The target is a bacterial transcriptional regulator, possibly one domain of it: MDATHRRFASECFNAAWDLLAKRDRTPEEVDEMIDLAHASRWHWTQTKECTPSNLAVGAWQLSRVYAVAGRQDDALHHGQVSLRLCRDNDLSAFHEGYAYEALARAASDPDRGRYLAIAHDLASRVEDEESREALLADLATV

The starting antibody, with VH and VL each numbered sequentially from its first residue: VH: EVQLVESGGGLVQPGGSLRLSCAASGFTSGYSVMNWVRQAPGKGLEWVGFIFIFIDFVTTEYSTSVKGRFTISRDNSKNTLYLQMNSLRAEDTAVYYCARREPPSLETFWGQGTLVTVSS VL: DIQMTQSPSSLSASVGDRVTITCRASSSKRFLHWYQQKPGKAPKLLIYDKSTLQSGVPSRFSGSGSGTDYTLTISSLQPEDFATYYCQQTYNMRKTFGQGTKLEIK

Predicted structure:
């Protein structure tokens, strides 16, 4: 049972990612993308080995799928959930940087600019060069 | 410039083991799916498996032909992808490519391939 | 299991010809891509997500299709187009290749 939840948590996350990569999505694909991101998070909550990082990354994905769907309030909500998980559990600057990337992508100015500035500052604190470059590349698309 | 370089191929007996490496450089995307794809001599392309890493989220999947025998891993400190191949069979003889796909760009980058020969 | 069937398995054509290669999937899933491979070389992505040309790919290549049936069309063959072509479908990040279509000069 636990291994099945872990498996579906990963599979749903990956399937949502496939839909995020599309340039054009049908309304049905948008609905499926949102369903998959929620299912991934729910399956994580049923897994004994779930970590705060799993939940923070899941909330990040939820924020991104809602932003892509044009549902700003939901995107902001899940970005805030990701950020809260990062802070409450002392997750890395890399995790917190992505929480702010999600918030910036979801927000309107002036909050967008403020979140971008914070995300760039957090990126400068990521010691691993590959991780830092990954976050910077994503920020460039906001 | 983006480069993928495979290494570690060679001749091995059935039942043996071999580890392939794929060194990556020049990538700037925050998202990537790293794949192994193989091609038996004179045959078509066959997907072997993937690894996906985002932050500390890691997932792997394998084709049914290799699941349980092959393991994909990555050395984060060296930006190197590995394919550990165990219990090798004659049908595993192929050129093995590593490939990287970077959403949303969807560009696929391929290495030159490394030959694995499994024979007595 | 997703199965990909390409047709034809091989094809002879002349420079300037219009050719069509087809790919049928056992089920309608996420992404279909087309690759070109020349002997001794790694595959090269031509078309992704059914119909979008990869950067640097000539406009004589086009892709179309819906559901389970897809086509790659080359409107006017050039000498450099003689190669093997593969369709590839992605579902849940898992990949399946068609068996390939070898395009040879007549």
């Amino acid at each position: 049972m636990d291994a099945t939840h872990r498996r579906f948590a990963s599979e749903c996350f990956n399937a949502a990612w496939d839909l995020l990569a599309k340039r054009d999505r049908t309304p049905e694909e948008v609905d499926e993308m949102i369903d998959l991101a929620h299912a991934s998070r729910w399956h994580w909550t049923q897994t004994k080995e779930c970590t705060p990082s799993n939940l923070a990354v899941g909330a990040w994905q939820l924020s991104r799928v809602y932003a892509v769907a044009g549902r700003q309030d939901d995107a902001l909500h899940h970005g805030q959930v990701s950020l809260r998980l990062c802070r409450d559990n002392d997750l890395s600057a890399f995790h917190e940087g992505y929480a702010y990337e999600a918030l910036a992508r979801a927000a309107s100015d002036p909050d967008r600019g403020r979140y971008l500035a914070i995300a760039h500052d957090l990126a400068s604190r990521v010691e691993d060069e590959e991780s830092r470059e990954a976050l910077l590349a994503d920020l460039a698309t906001v | 410039e983006v480069q993928l370089v495979e290494s570690g191929g060679g001749l091995v007996q059935p039942g043996g083991s071999l580890r392939l490496s794929c060194a990556a450089s020049g990538f700037t995307s925050g998202y990537s799916v790293m794949n192994w794809v193989r091609q038996a001599p004179g045959k078509g392309l066959e997907w072997v498996g993937f690894i996906f890493i985002f932050i500390d989220f890691v997932t792997t999947e394998y084709s049914t032909s290799v699941k349980g025998r092959f393991t994909i891993s990555r050395d984060n400190s060296k930006n190197t992808l590995y394919l550990q191949m165990n219990s090798l069979r004659a049908e595993d003889t192929a050129v093995y490519y590593c490939a990287r796909r970077e959403p949303p760009s969807l560009e696929t980058f391929w290495g030159q391939g490394t030959l694995v020969t499994v024979s007595s | 299991d997703i199965q990909m069937t390409q047709s034809p398995s091989s094809l002879s054509a002349s420079v300037g010809d219009r050719v069509t290669i087809t790919c049928r999937a056992s089920s309608s899933k996420r992404f279909l891509h087309w690759y070109q491979q020349k002997p001794g070389k790694a595959p090269k992505l031509l078309i992704y997500d059914k119909s979008t040309l990869q950067s640097g790919v000539p406009s004589r290549f086009s892709g179309s299709g819906s559901g389970t049936d897809y086509t790659l069309t080359i409107s006017s063959l050039q000498p450099e187009d003689f190669a093997t072509y593969y369709c590839q479908q992605t579902y849940n990040m898992r990949k399946t290749f068609g068996q390939g279509t070898k395009l040879e000069i007549k």

Every structure and every binding outcome described here is computed by prediction; none has been measured.

### Step 1: VH G30M

When VH G30M is introduced into the template, predicted binding to the target is left essentially unchanged. Position 30 sits in CDR-H1. In the template, G30 only grazes target residues Y98, A134 and D138. M30 reaches further, packing against target E130 and A134, and VH N79 also comes to rest on E130. On the other side of the interface, VL N92 loses its packing on target A15. The small gains and the loss may simply offset each other. The mutation is not carried forward, so the template keeps G30.

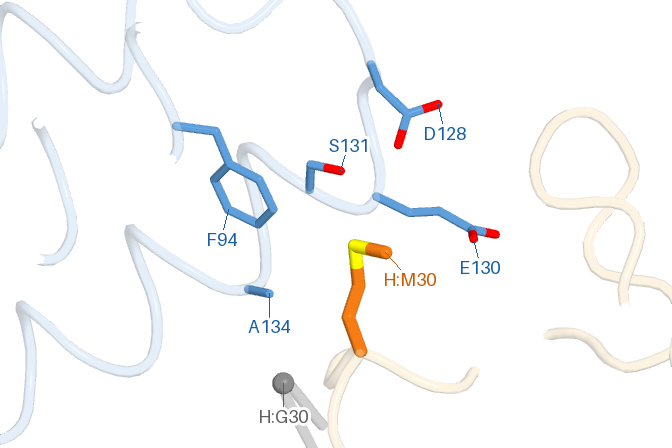
Close-up of VH G30M, old side chain gray, new one orange and target residues blue, including E130 and A134; the old binder is laid onto the new pose. Throughout, dashed lines are the polar contacts of just the one model drawn; the discussion ignores those that don't recur across predictions.

### Step 2: VH D56G

VH D56G is predicted to make the antibody bind the target far worse. D56 lies in CDR-H2, where its side chain hydrogen-bonds to target S53. The model gives no reliable placement for the G56 variant, so there are no new contacts to compare. A likely factor is that glycine has no side chain with which to replace that hydrogen bond. The template keeps D56.

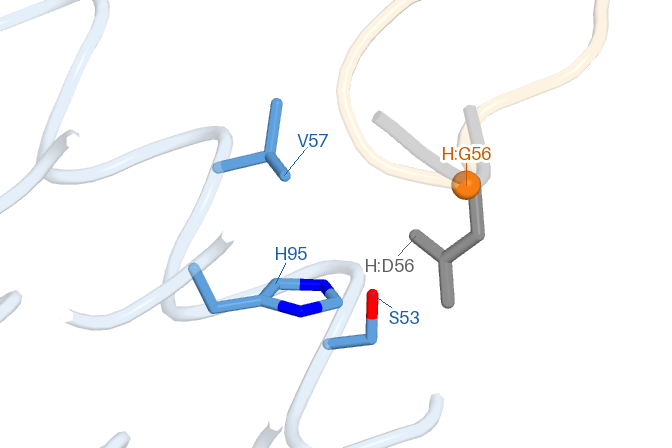
Close-up of VH D56G with target residues S53, V57 and H95.

### Step 3: VH F52W

Incorporating VH F52W is expected to reduce affinity by a large margin. F52, also in CDR-H2, packs against target F13 and W17 in the template. Tryptophan is aromatic too, but the prediction does not settle on a binding pose for it. Its greater bulk may be hard to fit at this spot, though without a trustworthy pose that remains a guess. F52 stays in the template.

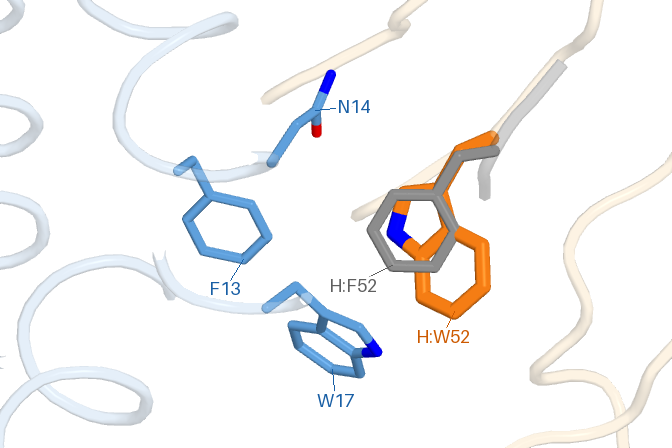
Close-up of VH F52W with target residues F13, N14 and W17; the variant is laid onto the earlier design's pose.

### Step 4: VH D56S

Scoring VH D56S suggests far poorer binding to the target. This step returns to the CDR-H2 residue that hydrogen-bonds to target S53. Serine can also form hydrogen bonds, but it is shorter than aspartate and carries no charge. Once more the model offers no dependable pose. Together with the glycine result, this suggests that the ability to hydrogen-bond is not enough by itself, and that aspartate's length or charge may matter. The template is unchanged.

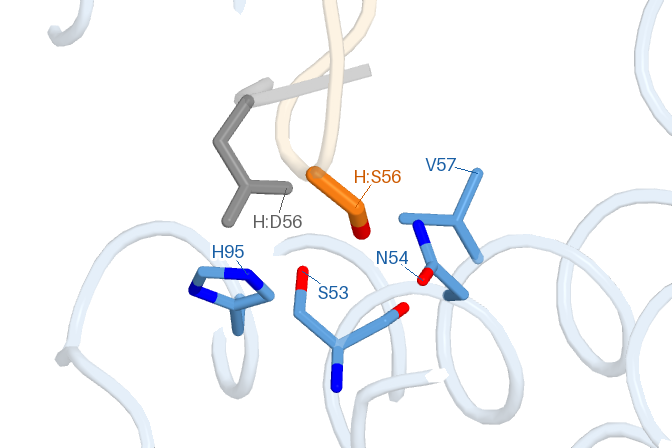
Close-up of VH D56S with target residues S53, N54, V57 and H95; the variant is laid onto the earlier design's pose.

### Step 5: VL N92A

When VL N92A is introduced into the template, predicted binding to the target is greatly improved. Position 92 is in CDR-L3. N92 packs on target A15, and its backbone hydrogen-bonds to target D18. A92 keeps both interactions, since the hydrogen bond does not depend on the side chain, and it also packs against target E11 and N14. Nearby, VL F31 gains packing on target L19, and VL Y91 gains packing on A15. A small, nonpolar side chain probably suits close packing here better than a polar one. A92 joins the template.

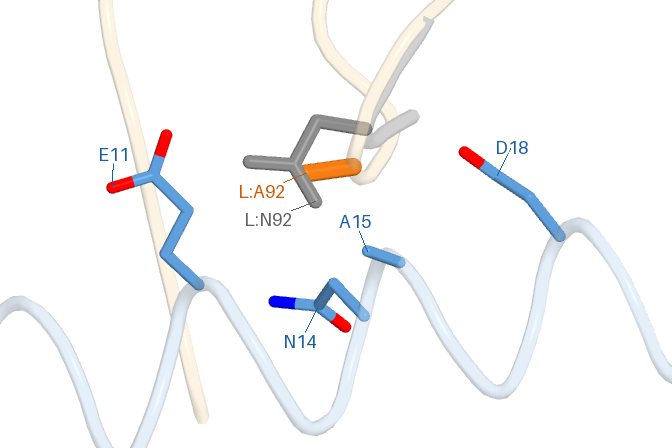
Close-up of VL N92A with target residues E11, N14, A15 and D18.

### Step 6: VH Y31R

VH Y31R is predicted to make the antibody bind the target far worse. In the current template, Y31 in CDR-H1 packs on target W17 and D138. R31 still packs on W17 and forms a salt bridge with D138, but its positive charge also lies close to that of target R64. The pose shifts, and several VL contacts disappear: F31 with K22, and both A92 and M93 with N14. Repulsion from R64 may contribute, offsetting the new salt bridge. The template retains Y31.

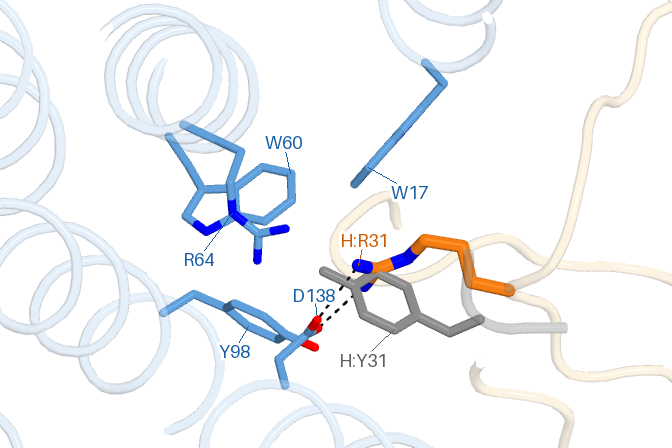
Close-up of VH Y31R with target residues W17, W60, R64, Y98 and D138; the old binder is laid onto the new pose.

### Step 7: VL Y48D

Incorporating VL Y48D is expected to reduce affinity by a large margin. Y48 is a framework residue that makes only marginal contact with target R23, and D48 makes no lasting contact with the target at all. The changes elsewhere are mixed. VH F52 gains packing on N14 and VL M93 on E11, while M93 loses W17, Y91 loses A15, and A92 loses its backbone hydrogen bond to D18. The direct contacts at position 48 do not account for so large a drop. The template keeps Y48.

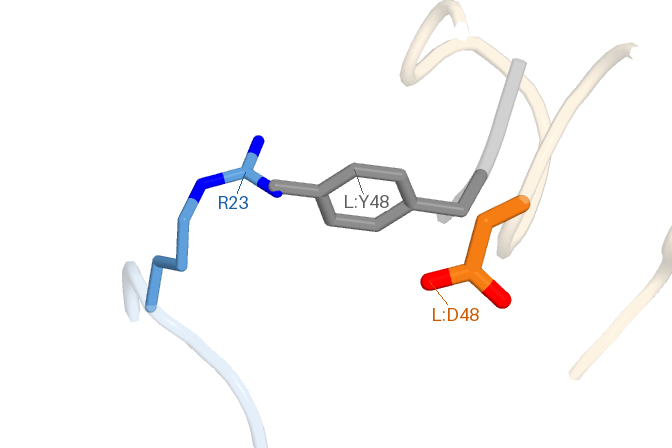
Close-up of VL Y48D with target residue R23.

### Step 8: VH Y31D

Scoring VH Y31D suggests far poorer binding to the target. Here the CDR-H1 tyrosine, which packs on target W17 and D138, gives way to a small, negatively charged residue. No credible pose emerges, so the new contacts are unknown. Aspartate lacks the aromatic ring that packs on W17, and it would bring negative charge to a site beside D138, which is also negative. Either could plausibly hurt. Y31 remains in the template.

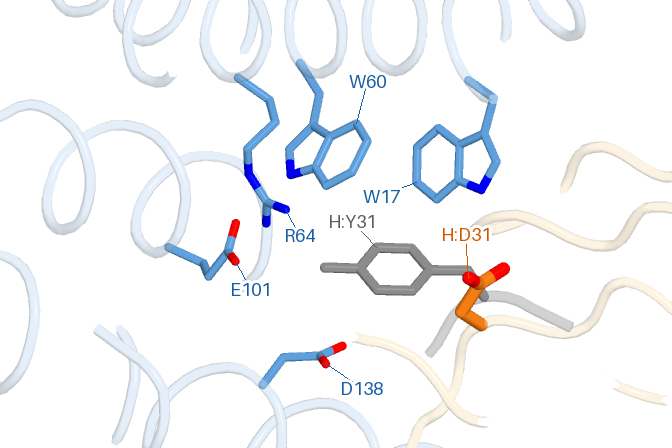
Close-up of VH Y31D with target residues W17, W60, R64, E101 and D138; the variant is laid onto the earlier design's pose.

### Step 9: VL M93R

When VL M93R is introduced into the template, predicted binding to the target is severely weakened. M93 is in CDR-L3, where its side chain packs on target N14 and W17 while its backbone hydrogen-bonds to D18. For R93 the model finds no pose it can stand behind. A plausible reason is that a long, charged side chain is a poor substitute for a nonpolar one packed against tryptophan. The template keeps M93.

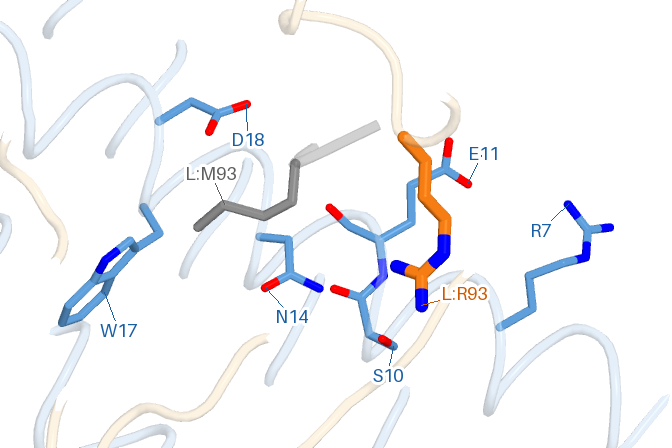
Close-up of VL M93R with target residues R7, S10, E11, N14, W17 and D18; the variant is laid onto the earlier design's pose.

### Step 10: VH P104Y

VH P104Y is predicted to make the antibody bind the target better. Position 104 is in CDR-H3, and P104 touches target A21 only lightly. Y104 does much more: it packs on target W17, R64 and D138, and hydrogen-bonds to both R64 and D138. The likely benefit is a large aromatic side chain where proline offered little contact. Y104 is carried forward, alongside A92.

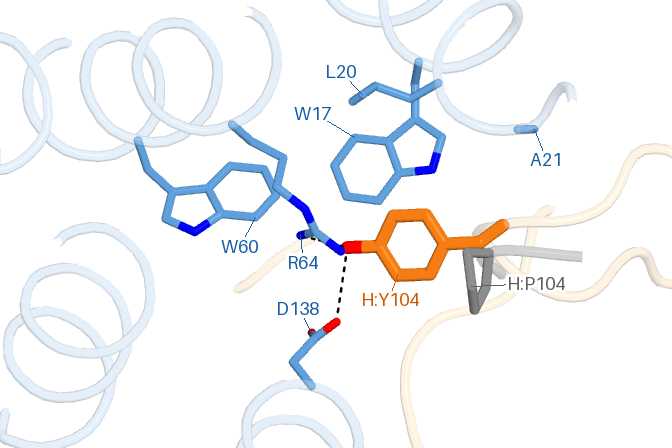
Close-up of VH P104Y with target residues W17, L20, A21, W60, R64 and D138.

### Step 11: VH Y31R

Incorporating VH Y31R is not expected to alter affinity appreciably. This mutation was tried in step 6, but the template now carries Y104. In this setting, Y31 packs on target Y98 and A134 rather than on W17 and D138. R31 keeps A134, adds packing on W17 and D138, and forms a salt bridge with D138. This time no clash of charge with R64 appears, which may be why the large penalty is absent. With no clear gain, the template stays with Y31.

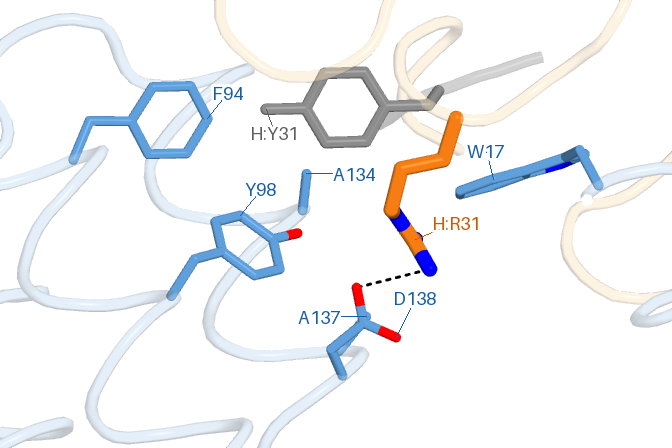
Close-up of VH Y31R with target residues W17, F94, Y98, A134, A137 and D138.

### Step 12: VL R30T

Scoring VL R30T suggests far poorer binding to the target. R30, in CDR-L1, packs on target L19 and forms a salt bridge with target E32. T30 holds no stable contact with the target. VL Y91 now hydrogen-bonds to E32 but loses A15, VL A92 loses E11, and VH D56 loses a hydrogen bond to H95; VH Y31 gains packing on D138. The probable cause is that threonine is too short and has no charge to pair with E32. R30 stays.

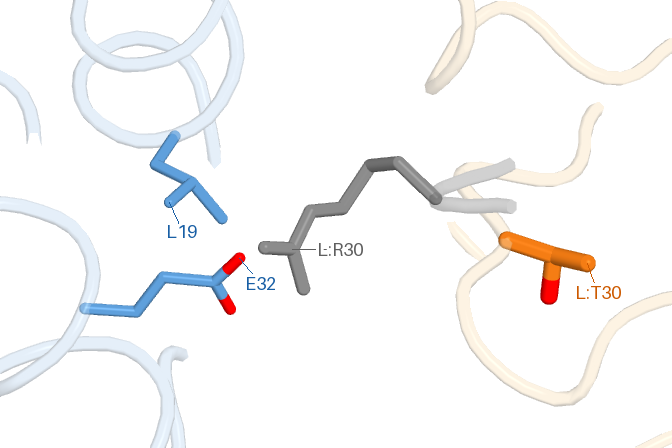
Close-up of VL R30T with target residues L19 and E32.

### Step 13: VH Y104F

When VH Y104F is introduced into the template, predicted binding to the target is left essentially unchanged. Phenylalanine is tyrosine without the hydroxyl group. F104 gives up the hydrogen bonds to target R64 and D138, along with the packing on D138, but still packs on W17 and R64 and adds L20. This suggests that the aromatic ring matters more here than the hydroxyl. The template keeps Y104.

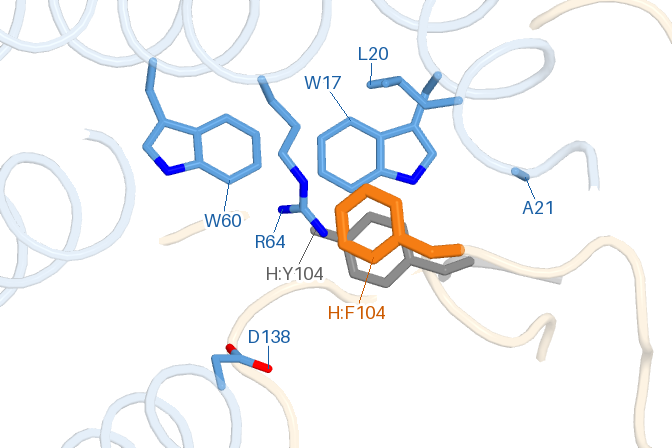
Close-up of VH Y104F with target residues W17, L20, A21, W60, R64 and D138.

### Step 14: VL F31N

VL F31N is predicted to make the antibody bind the target far worse. F31 is in CDR-L1 and packs on target D18 and K22. N31 finds no steady partner, and the whole pose shifts: VL Y91 loses A15, and VL A92 loses E11 and N14. Asparagine is smaller and polar, so it probably cannot replace the packing surface of the phenylalanine ring. The template keeps F31.

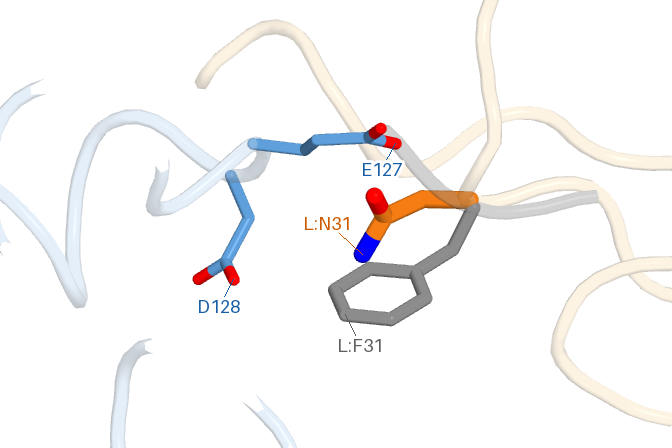
Close-up of VL F31N with target residues E127 and D128; the old binder is laid onto the new pose.

### Step 15: VL R30K

Incorporating VL R30K is expected to reduce affinity. Lysine preserves the positive charge, and K30 forms salt bridges with target E29 and E32. It loses the packing on L19, however. Elsewhere, VH T59 packs on S10 instead of N14, and VH Y104 no longer packs on D138. Charge alone therefore seems insufficient at this position, and the lost L19 contact may be part of the reason. The template keeps R30.

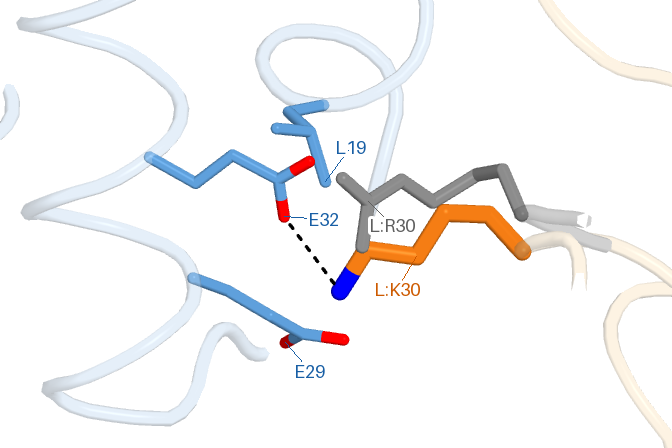
Close-up of VL R30K with target residues L19, E29 and E32.

### What this target wants from a binder

The best design overall is the template carrying VL N92A and VH P104Y, predicted to bind far better than the starting antibody: VH: EVQLVESGGGLVQPGGSLRLSCAASGFTSGYSVMNWVRQAPGKGLEWVGFIFIFIDFVTTEYSTSVKGRFTISRDNSKNTLYLQMNSLRAEDTAVYYCARREPYSLETFWGQGTLVTVSS VL: DIQMTQSPSSLSASVGDRVTITCRASSSKRFLHWYQQKPGKAPKLLIYDKSTLQSGVPSRFSGSGSGTDYTLTISSLQPEDFATYYCQQTYAMRKTFGQGTKLEIK

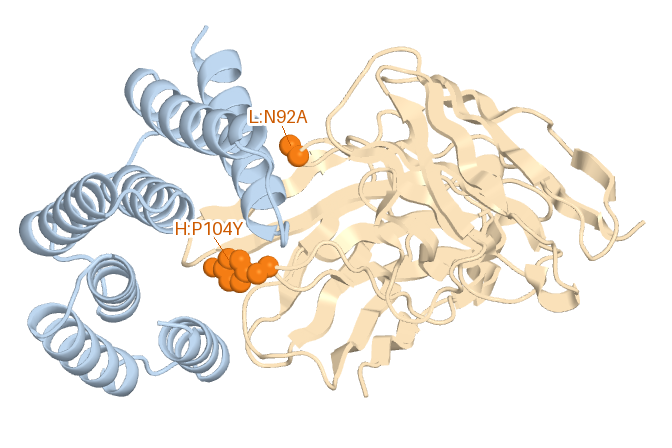
The whole final complex, target pale blue and binder pale orange, with the side chains that differ from the start shown as orange spheres.

The predictions favor a binder that surrounds target W17 and its helical neighbors with well-fitted, mostly nonpolar side chains. In VH, position 52 favors phenylalanine, and even tryptophan is predicted to be costly. Position 104 favors an aromatic residue over proline, with tyrosine and phenylalanine about equal. Position 56 favors aspartate, which hydrogen-bonds to S53 and H95 in the final model; neither glycine nor serine replaces it.

In VL, position 92 favors small, nonpolar alanine over asparagine, and position 93 favors methionine over arginine. Position 31 favors phenylalanine over asparagine. Position 30 favors arginine, which combines packing on L19 with a salt bridge to E32; lysine keeps the charge but is still predicted to be worse, and threonine is worse by a wide margin. Framework Y48 is also best left alone, though its contacts do not show why.

Position 31 of VH depends on its surroundings. Arginine is strongly disfavored before Y104 is present and roughly neutral afterward, while aspartate was tried only in the earlier setting. Position 30 of VH tolerates methionine without clear benefit. Other contacts, such as VH F54 and F57 or VL D49 with K22, persist in the final model but were never varied, so their importance remains untested.